Reading a minibinder interface, variant by variant

The target is an IrrE N-terminal-like domain-containing protein from Bacillales, possibly a single domain of it: MLMRMEKLMLAYPELIYIEDPNMPKMLGGYIEGRVITLNKNKSLYEKYSILAEEIGHHETSYGDILDTSNMRDWKVELVARRWSYKKLVSFDDLIYCYKHHLTTIEDTCTFLEIPPDILKTSLDYYLSHYGLYIDYKGYKIMFDPLNIERIY

The starting design is an 88-residue minibinder: GFILIVEAGDIKIIAEVEGDLLKLRIEFKGKVVMLRTYDANYFGIKYFARDVISFLRKSKKEGKLKNFEEAKQKVWNMVDKLFEKILN

Predicted complex (target, then binder):
């Protein structure tokens, strides 16, 4: 059975993935060219979320989506993180959790294979970007608190 | 301000924390070859680290640096100290 982290790496075969056991404790990872380096000492769920963020840098700089030569560091990071939230916490996955009765934060995070703080941050992004809720594939997805209802 | 220096052969890496800025200067054989400025926060330190490691890897490829792994470990120690200074 492939973990979500492994599936994500397989989706980007053009990238090179390295884990470094000697990285500073506070540093989660970085991308340089096509090489993503992850802090080996982070938990599996932490590494998956860090991987998504670094792939977010790869995705948002590709094809001149962003010209980062003059951007402040926080703006560059914000764009990459927004990409990663959509990857880590998809609406399809939230609907799956609802349909399969995965209704606690713990159950949701175990299914998504992410830490709880990443789930919260992703939902805060969705709240900020979309407002209180969206309609998606016949479901109403509410972001604060997280709740899913079938629309009819 | 708060200054850290790492030397690896002919390469000298200088980090300076001044107010809300983190400044990078890299010298090769005494001549400045890179100057960069970052926010003095987690993201600035992350980009500082990436840029220094990238420079060291390029320097090894060009024959200007003999022991990349030793130099990288010195940089990781510098980055640890930057996190401590800026975030503590």
């Amino acid at each position: 059975m492939l973990m979500r982290m492994e599936k994500l790496m397989l989706a980007y075969p053009e990238l090179i993935y390295i884990e470094d056991p000697n990285m500073p404790k506070m540093l989660g990872g970085y991308i340089e060219g096509r090489v993503i380096t992850l802090n080996k000492n982070k938990s599996l769920y932490e590494k998956y979320s860090i991987l998504a963020e670094e792939i977010g840098h790869h995705e948002t700089s590709y094809g001149d989506i962003l010209d980062t030569s003059n951007m402040r560091d926080w703006k560059v990071e914000l764009v990459a993180r927004r990409w990663s939230y959509k990857k880590l916490v998809s609406f399809d996955d939230l609907i799956y959790c609802y349909k399969h009765h995965l209704t606690t934060i713990e159950d949701t995070c175990t299914f998504l294979e992410i830490p709880p703080d990443i789930l919260k941050t992703s939902l805060d992004y969705y709240l900020s970007h979309y407002g209180l809720y969206i309609d998606y594939k016949g479901y109403k997805i509410m972001f604060d608190p997280l709740n899913i209802e079938r629309i009819y | 301000g708060f200054i850290l220096i790492v030397e690896a052969g002919d390469i000298k890496i200088i980090a300076e924390v001044e107010g809300d800025l983190l400044k990078l200067r890299i010298e090769f054989k005494g001549k400045v070859v890179m100057l960069r400025t970052y926010d003095a926060n987690y993201f600035g330190i992350k980009y500082f680290a990436r840029d220094v490691i990238s420079f060291l890897r390029k320097s090894k490829k060009e024959g200007k640096l003999k022991n990349f792994e030793e130099a990288k470990q010195k940089v990781w120690n510098m980055v640890d100290k930057l996190f401590e200074k800026i975030l503590n």

The target site includes a loop from N22 to G28, strand residues D20, Y30 and E32, and a largely acidic patch formed by E53, E54, D73 and E77, with R72 alongside. All structures and binding changes here are computational predictions, not measurements. Mutations always name binder residues. Each variant is built on and compared with the reference, the best design so far.

Problem 1. Binder Y38 grazes target D73, F43 rests against target D73, E77 and R81, and R50 lies on target Y30. What does Y38A/F43L/R50Q do?

Solution. It is predicted to bind worse. L43 keeps only target E77, while Q50 still meets Y30. Binder D39 loses its salt bridge to target R72, a possible indirect cost.

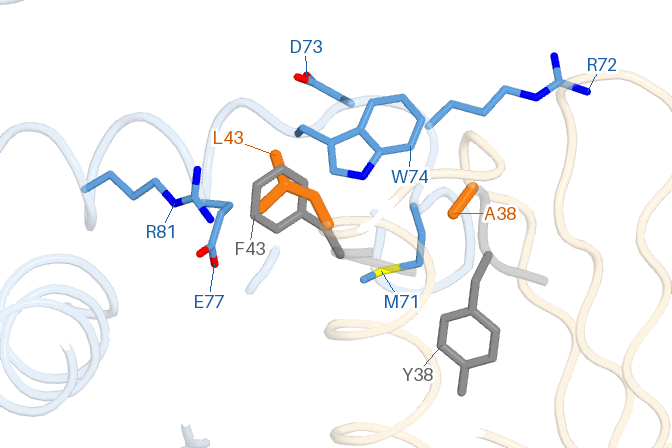
F43L and Y38A near target D73, E77 and R81, with old side chains gray, new ones orange and target residues blue. In every panel, a dashed line is a polar contact in that particular model; the text goes by what most predictions agree on, which may be fewer bonds.

Problem 2. Binder I53 brushes target Y30. W76 hydrogen-bonds to target D20 and covers N22, M23, P24, L27 and Y30. How does I53K/W76T fare?

Solution. It underperforms in silico. K53 makes only glancing contact. T76 hydrogen-bonds to target N22 but misses D20, L27 and Y30, so threonine is probably too small to replace the indole.

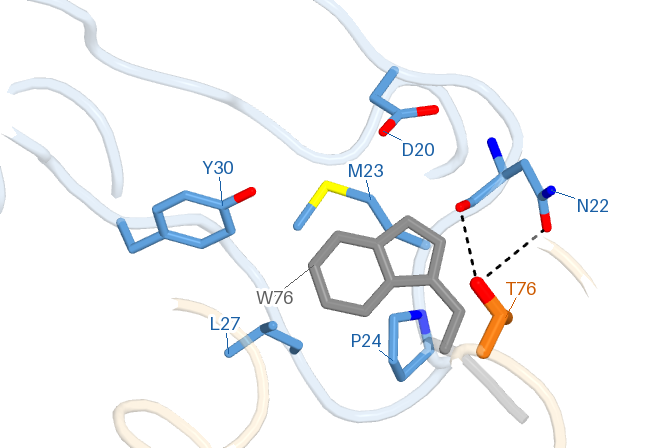
W76T beside target D20, N22, P24, L27 and Y30.

Problem 3. Binder L35 has no steady contact, while Y47 touches target H57 and D73 and hydrogen-bonds to E77. What follows from L35E/Y47R?

Solution. The pair is predicted to be beneficial and becomes the reference. R47 forms a salt bridge with target D73, and E35 stays off the interface. A positive charge plausibly suits this acidic patch.

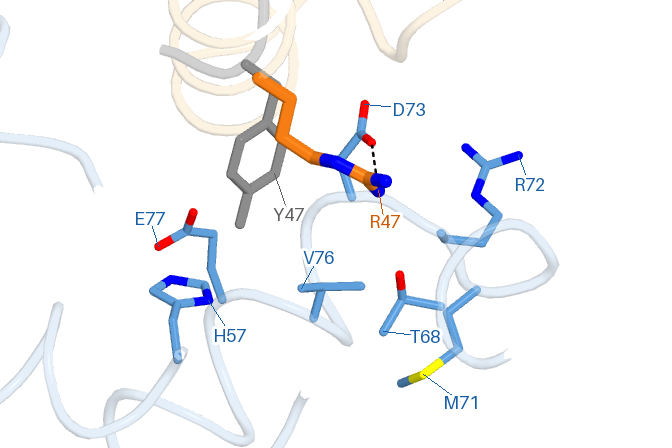
Y47R among target H57, D73 and E77.

Problem 4. Binder F48 makes no steady contact, D80 touches target P24, and L87 skims target M26. What about F48H/D80E/L87F?

Solution. This variant is predicted to bind more tightly and is carried forward. E80 reaches the backbone of target K25 with a hydrogen bond, F87 settles against target M26, and H48 adds no contact. Longer reach toward the loop may explain the gain.

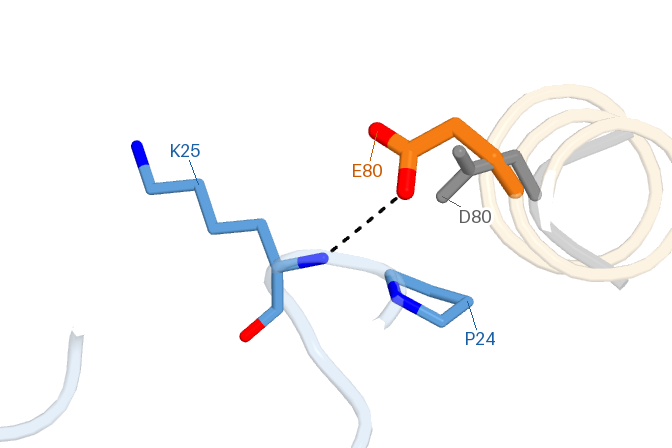
D80E next to target P24 and K25.

Problem 5. Binder D39 pairs with target R72 and makes a backbone hydrogen bond to D73. V79 and F83 meet target P24, and F83 also meets M26. How does D39E/V79F/F83M compare?

Solution. It is predicted to bind far worse. E39 and M83 keep the old contacts, but F79 hardly reaches target P24, and binder E80 loses P24 and K25. The bulkier residue at 79 may unseat the loop.

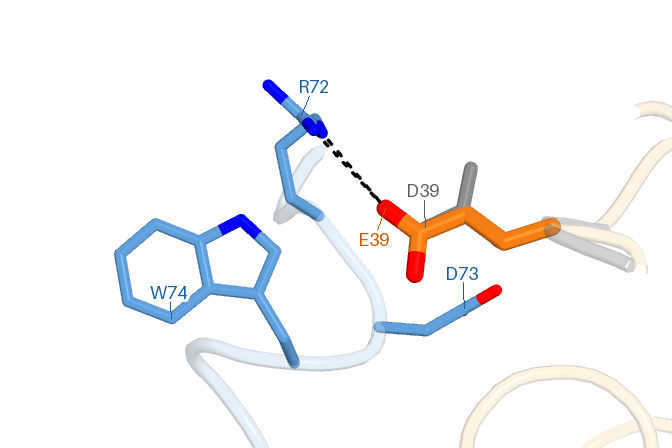
D39E with target R72, D73 and W74.

Problem 6. Binder F43 contacts target D73, W74, E77 and R81, W76 spans the target from D20 to Y30, and E80 holds target P24 and K25. What does F43W/W76M/E80Q do?

Solution. It is predicted to be deleterious. Q80 preserves its contacts, but W43 keeps only target E77 and R81, and M76 only P24 and Y30. Losing tryptophan's breadth and its bond to target D20 is a likely cost.

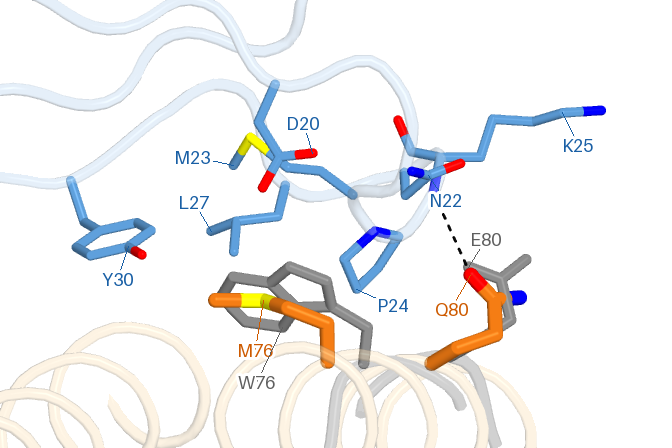
W76M and E80Q along target D20, P24, K25 and Y30.

Problem 7. Binder Y38 grazes target D73, and F83 covers target P24 and M26. How does Y38M/F83E fare?

Solution. It is predicted to bind more weakly. M38 remains marginal and E83 loses target P24, while binder E80 loses its hydrogen bond and F87 leaves target M26. A carboxylate probably suits this nonpolar surface poorly.

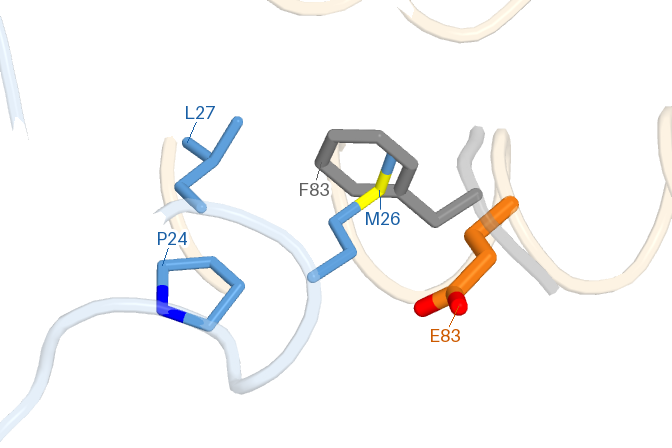
F83E facing target P24, M26 and L27.

Problem 8. Binder S54 hydrogen-bonds to target E32, F83 meets target P24 and M26, and F87 shares M26. What comes of S54E/F83Y/F87L?

Solution. The variant underperforms in silico. E54 trades the hydrogen bond for a like charge beside target E32, Y83 loses target P24, and L87 scarcely reaches M26. Each could contribute.

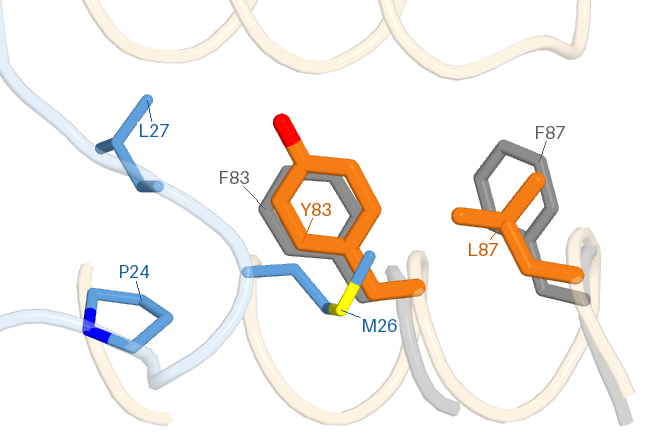
F83Y and F87L by target P24, M26 and L27.

Problem 9. Binder N41 and V52 have no steady contacts, whereas F43 lies against target D73, W74, E77 and R81. What does N41S/F43G/V52I do?

Solution. It outperforms in silico and becomes the reference. S41 and G43 touch the target only lightly, and I52 has no steady contact. However, binder D39 gains hydrogen bonds to the backbone of target D73 and W74. Removing the ring may allow a closer approach, though no mutation is tested alone.

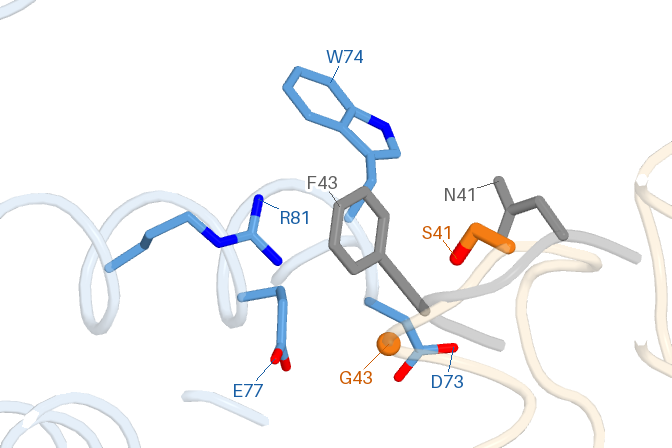
F43G and N41S near target D73, W74, E77 and R81.

Problem 10. Binder G43 and G44 both skim target D73, and Q73 leans on target N22. How does G43N/G44I/Q73S compare?

Solution. It is predicted to be strongly deleterious. N43 meets target E77, I44 adds little, and S73 loses target N22. Binder D39 loses its hydrogen bonds to target D73, suggesting that side chains in place of the glycines obstruct the approach.

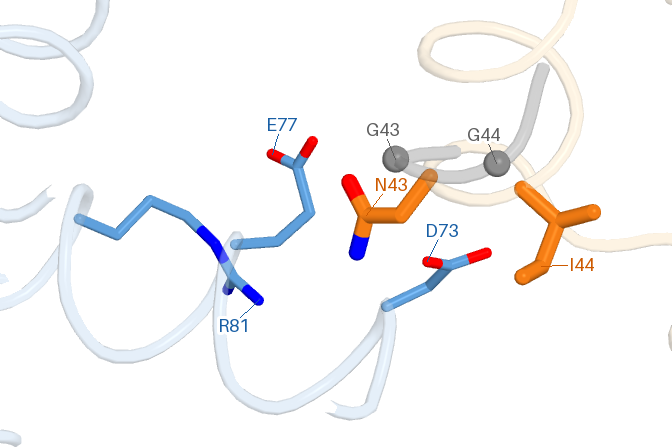
G43N and G44I opposite target D73, E77 and R81.

Problem 11. Binder Y42 touches target L27 and E77 and hydrogen-bonds to the G28 backbone, while Q73 contacts target N22. What about Y42N/Q73K?

Solution. The pair is predicted to bind much more weakly. N42 merely brushes target M26, and K73 target N22. Binder F83 and F87 also lose loop contacts. Asparagine likely lacks the reach for tyrosine's combined packing and hydrogen bonding.

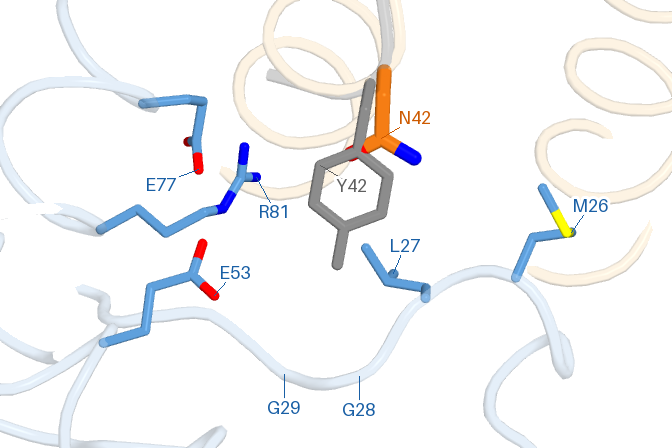
Y42N near target M26, L27, G28 and E77.

Problem 12. Binder S41 grazes target D73 and W74, S54 hydrogen-bonds to target E32, and E80 touches target P24. What follows from S41R/S54R/E80D?

Solution. It is predicted to bind far worse. D80 keeps target P24, and R54 meets target E32 without a hydrogen bond or salt bridge. R41 lies against target W74, whose backbone bond to binder D39 disappears. Both serine sites may favor small residues.

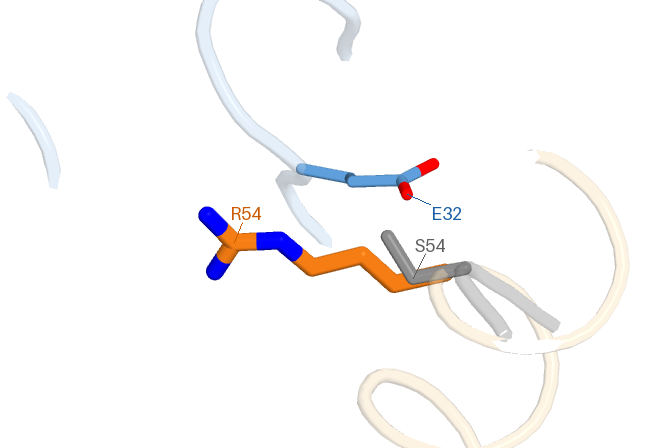
S54R beside target E32.

Problem 13. Binder Y38 skims target D73, R57 forms a salt bridge with target E32, and F83 covers target P24, M26 and L27. How does Y38H/R57N/F83Y fare?

Solution. It underperforms by a wide margin in silico. H38 gains a hydrogen bond to target D73, but N57 loses the bridge and Y83 keeps only target M26. Binder W76 also loses its bond to target D20. These losses apparently outweigh the gain.

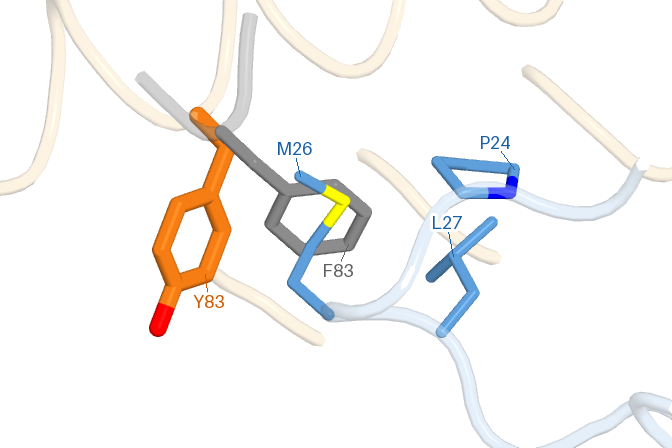
F83Y against target P24, M26 and L27.

Problem 14. Binder Y42 holds target L27, G28 and E77. K46 touches target L27 and Y30 and forms salt bridges with E53, E54 and E77, while R57 pairs with target E32. What does Y42A/K46V/R57Y do?

Solution. It is predicted to bind far more weakly, and the pose shifts. A42 has no steady contact, V46 meets only target M26, and Y57 lies on target Y30 and E32, hydrogen-bonding to Y30. Removing lysine from the acidic cluster is probably costly, as is losing the other anchors.

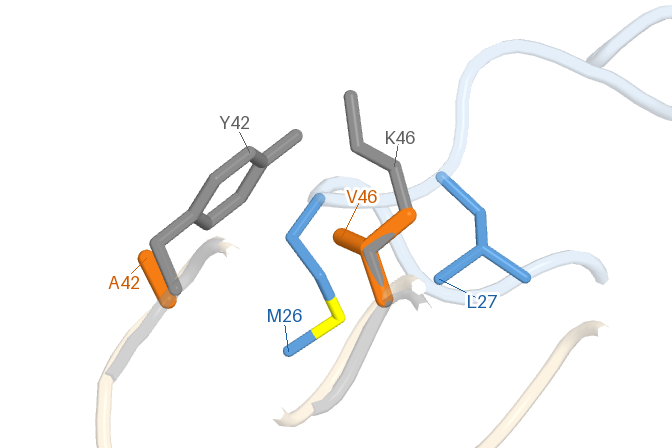
K46V and Y42A near target M26 and L27, with the old binder laid onto the new pose.

Problem 15. Binder G43 grazes target D73 and E77, R47 forms salt bridges with both, and E80 touches target P24. How does G43F/R47Y/E80D compare?

Solution. Restoring these starting residues is predicted to be highly deleterious. F43 meets target E77 and R81, Y47 hydrogen-bonds to H57 and E77, and D80 keeps P24. The salt bridges vanish, along with binder D39's hydrogen bonds to target D73, consistent with a need for room at 43 and charge at 47.

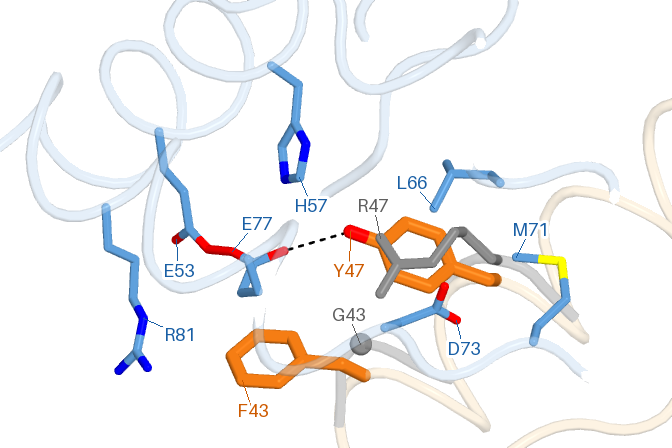
R47Y and G43F among target H57, D73, E77 and R81.

Problem 16. Binder S54 hydrogen-bonds to target E32, K72 pairs with target D20, and E80 touches target P24. What comes of S54M/K72V/E80M?

Solution. It is predicted to bind much worse. M54 only rests against target E32, V72 loses contact, and M80 hardly meets target P24. Binder R57 and W76 lose their polar links too. Nonpolar side chains likely leave target E32 and D20 without partners.

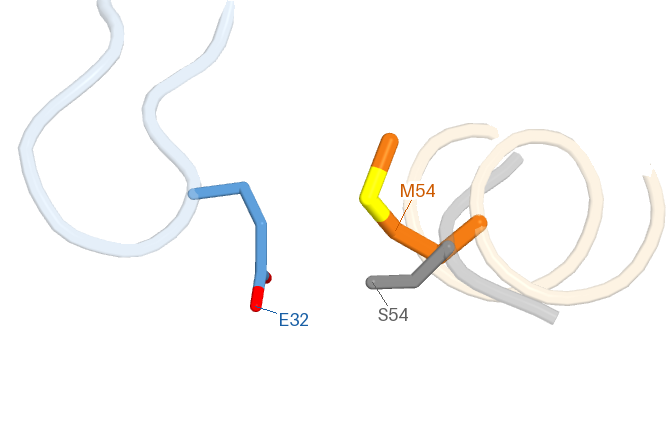
S54M next to target E32.

Problem 17. Binder R50 lies on target Y30 and E32, Q73 on target N22, and F87 on target M26. What about R50P/Q73K/F87H?

Solution. It greatly underperforms in silico. P50 keeps target Y30 and H87 keeps M26, but K73 loses N22, and binder Y42 loses target L27 and G28. Proline may distort the binder's first helix.

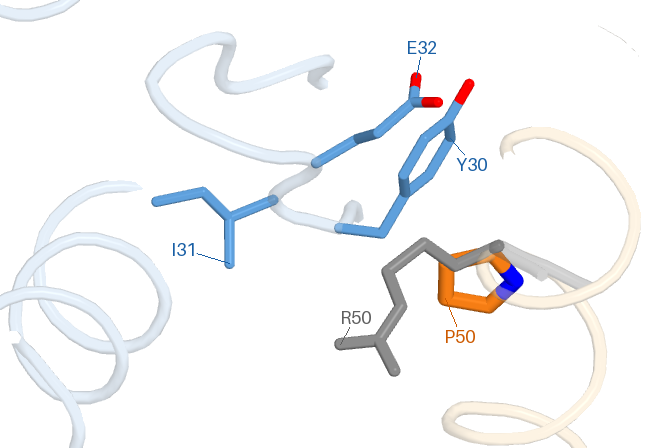
R50P by target Y30, I31 and E32.

The best design overall is variant 9, carrying L35E/N41S/F43G/Y47R/F48H/V52I/D80E/L87F. It is predicted to bind far better than the start, with a confidently modelled interface: GFILIVEAGDIKIIAEVEGDLLKLRIEFKGKVVMERTYDASYGGIKRHARDIISFLRKSKKEGKLKNFEEAKQKVWNMVEKLFEKIFN

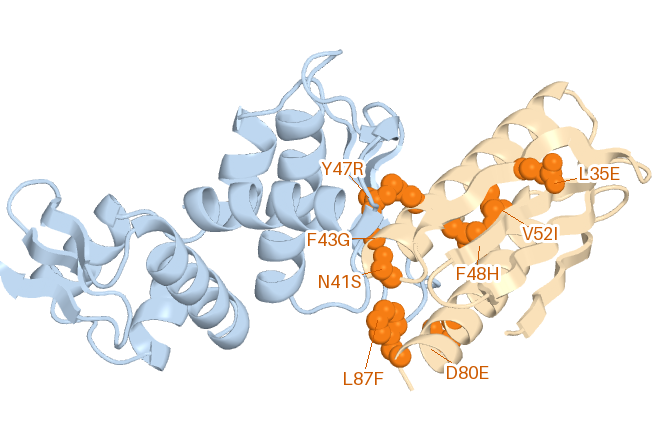
The final complex, with the target pale blue, the binder pale orange and side chains that differ from the start as orange spheres.

Since mutations came in groups, single-position preferences are inferences. The predictions favor positive binder residues facing the target's acids: K46 at E53, E54 and E77, R47 at D73 and E77, R57 at E32, and K72 at D20. They also favor binder D39 against target R72 and the neighboring backbone, with room left by small residues at 41, 43 and 44, and S54 as a compact hydrogen-bond donor to target E32.

Along the target loop, they favor binder aromatics Y42, W76, F83 and F87, supported by Q73, V79 and E80. They disfavor shrinking those rings, adding polarity at 83, enlarging 43, 44 or 54, removing the salt bridges, and placing proline within the first helix.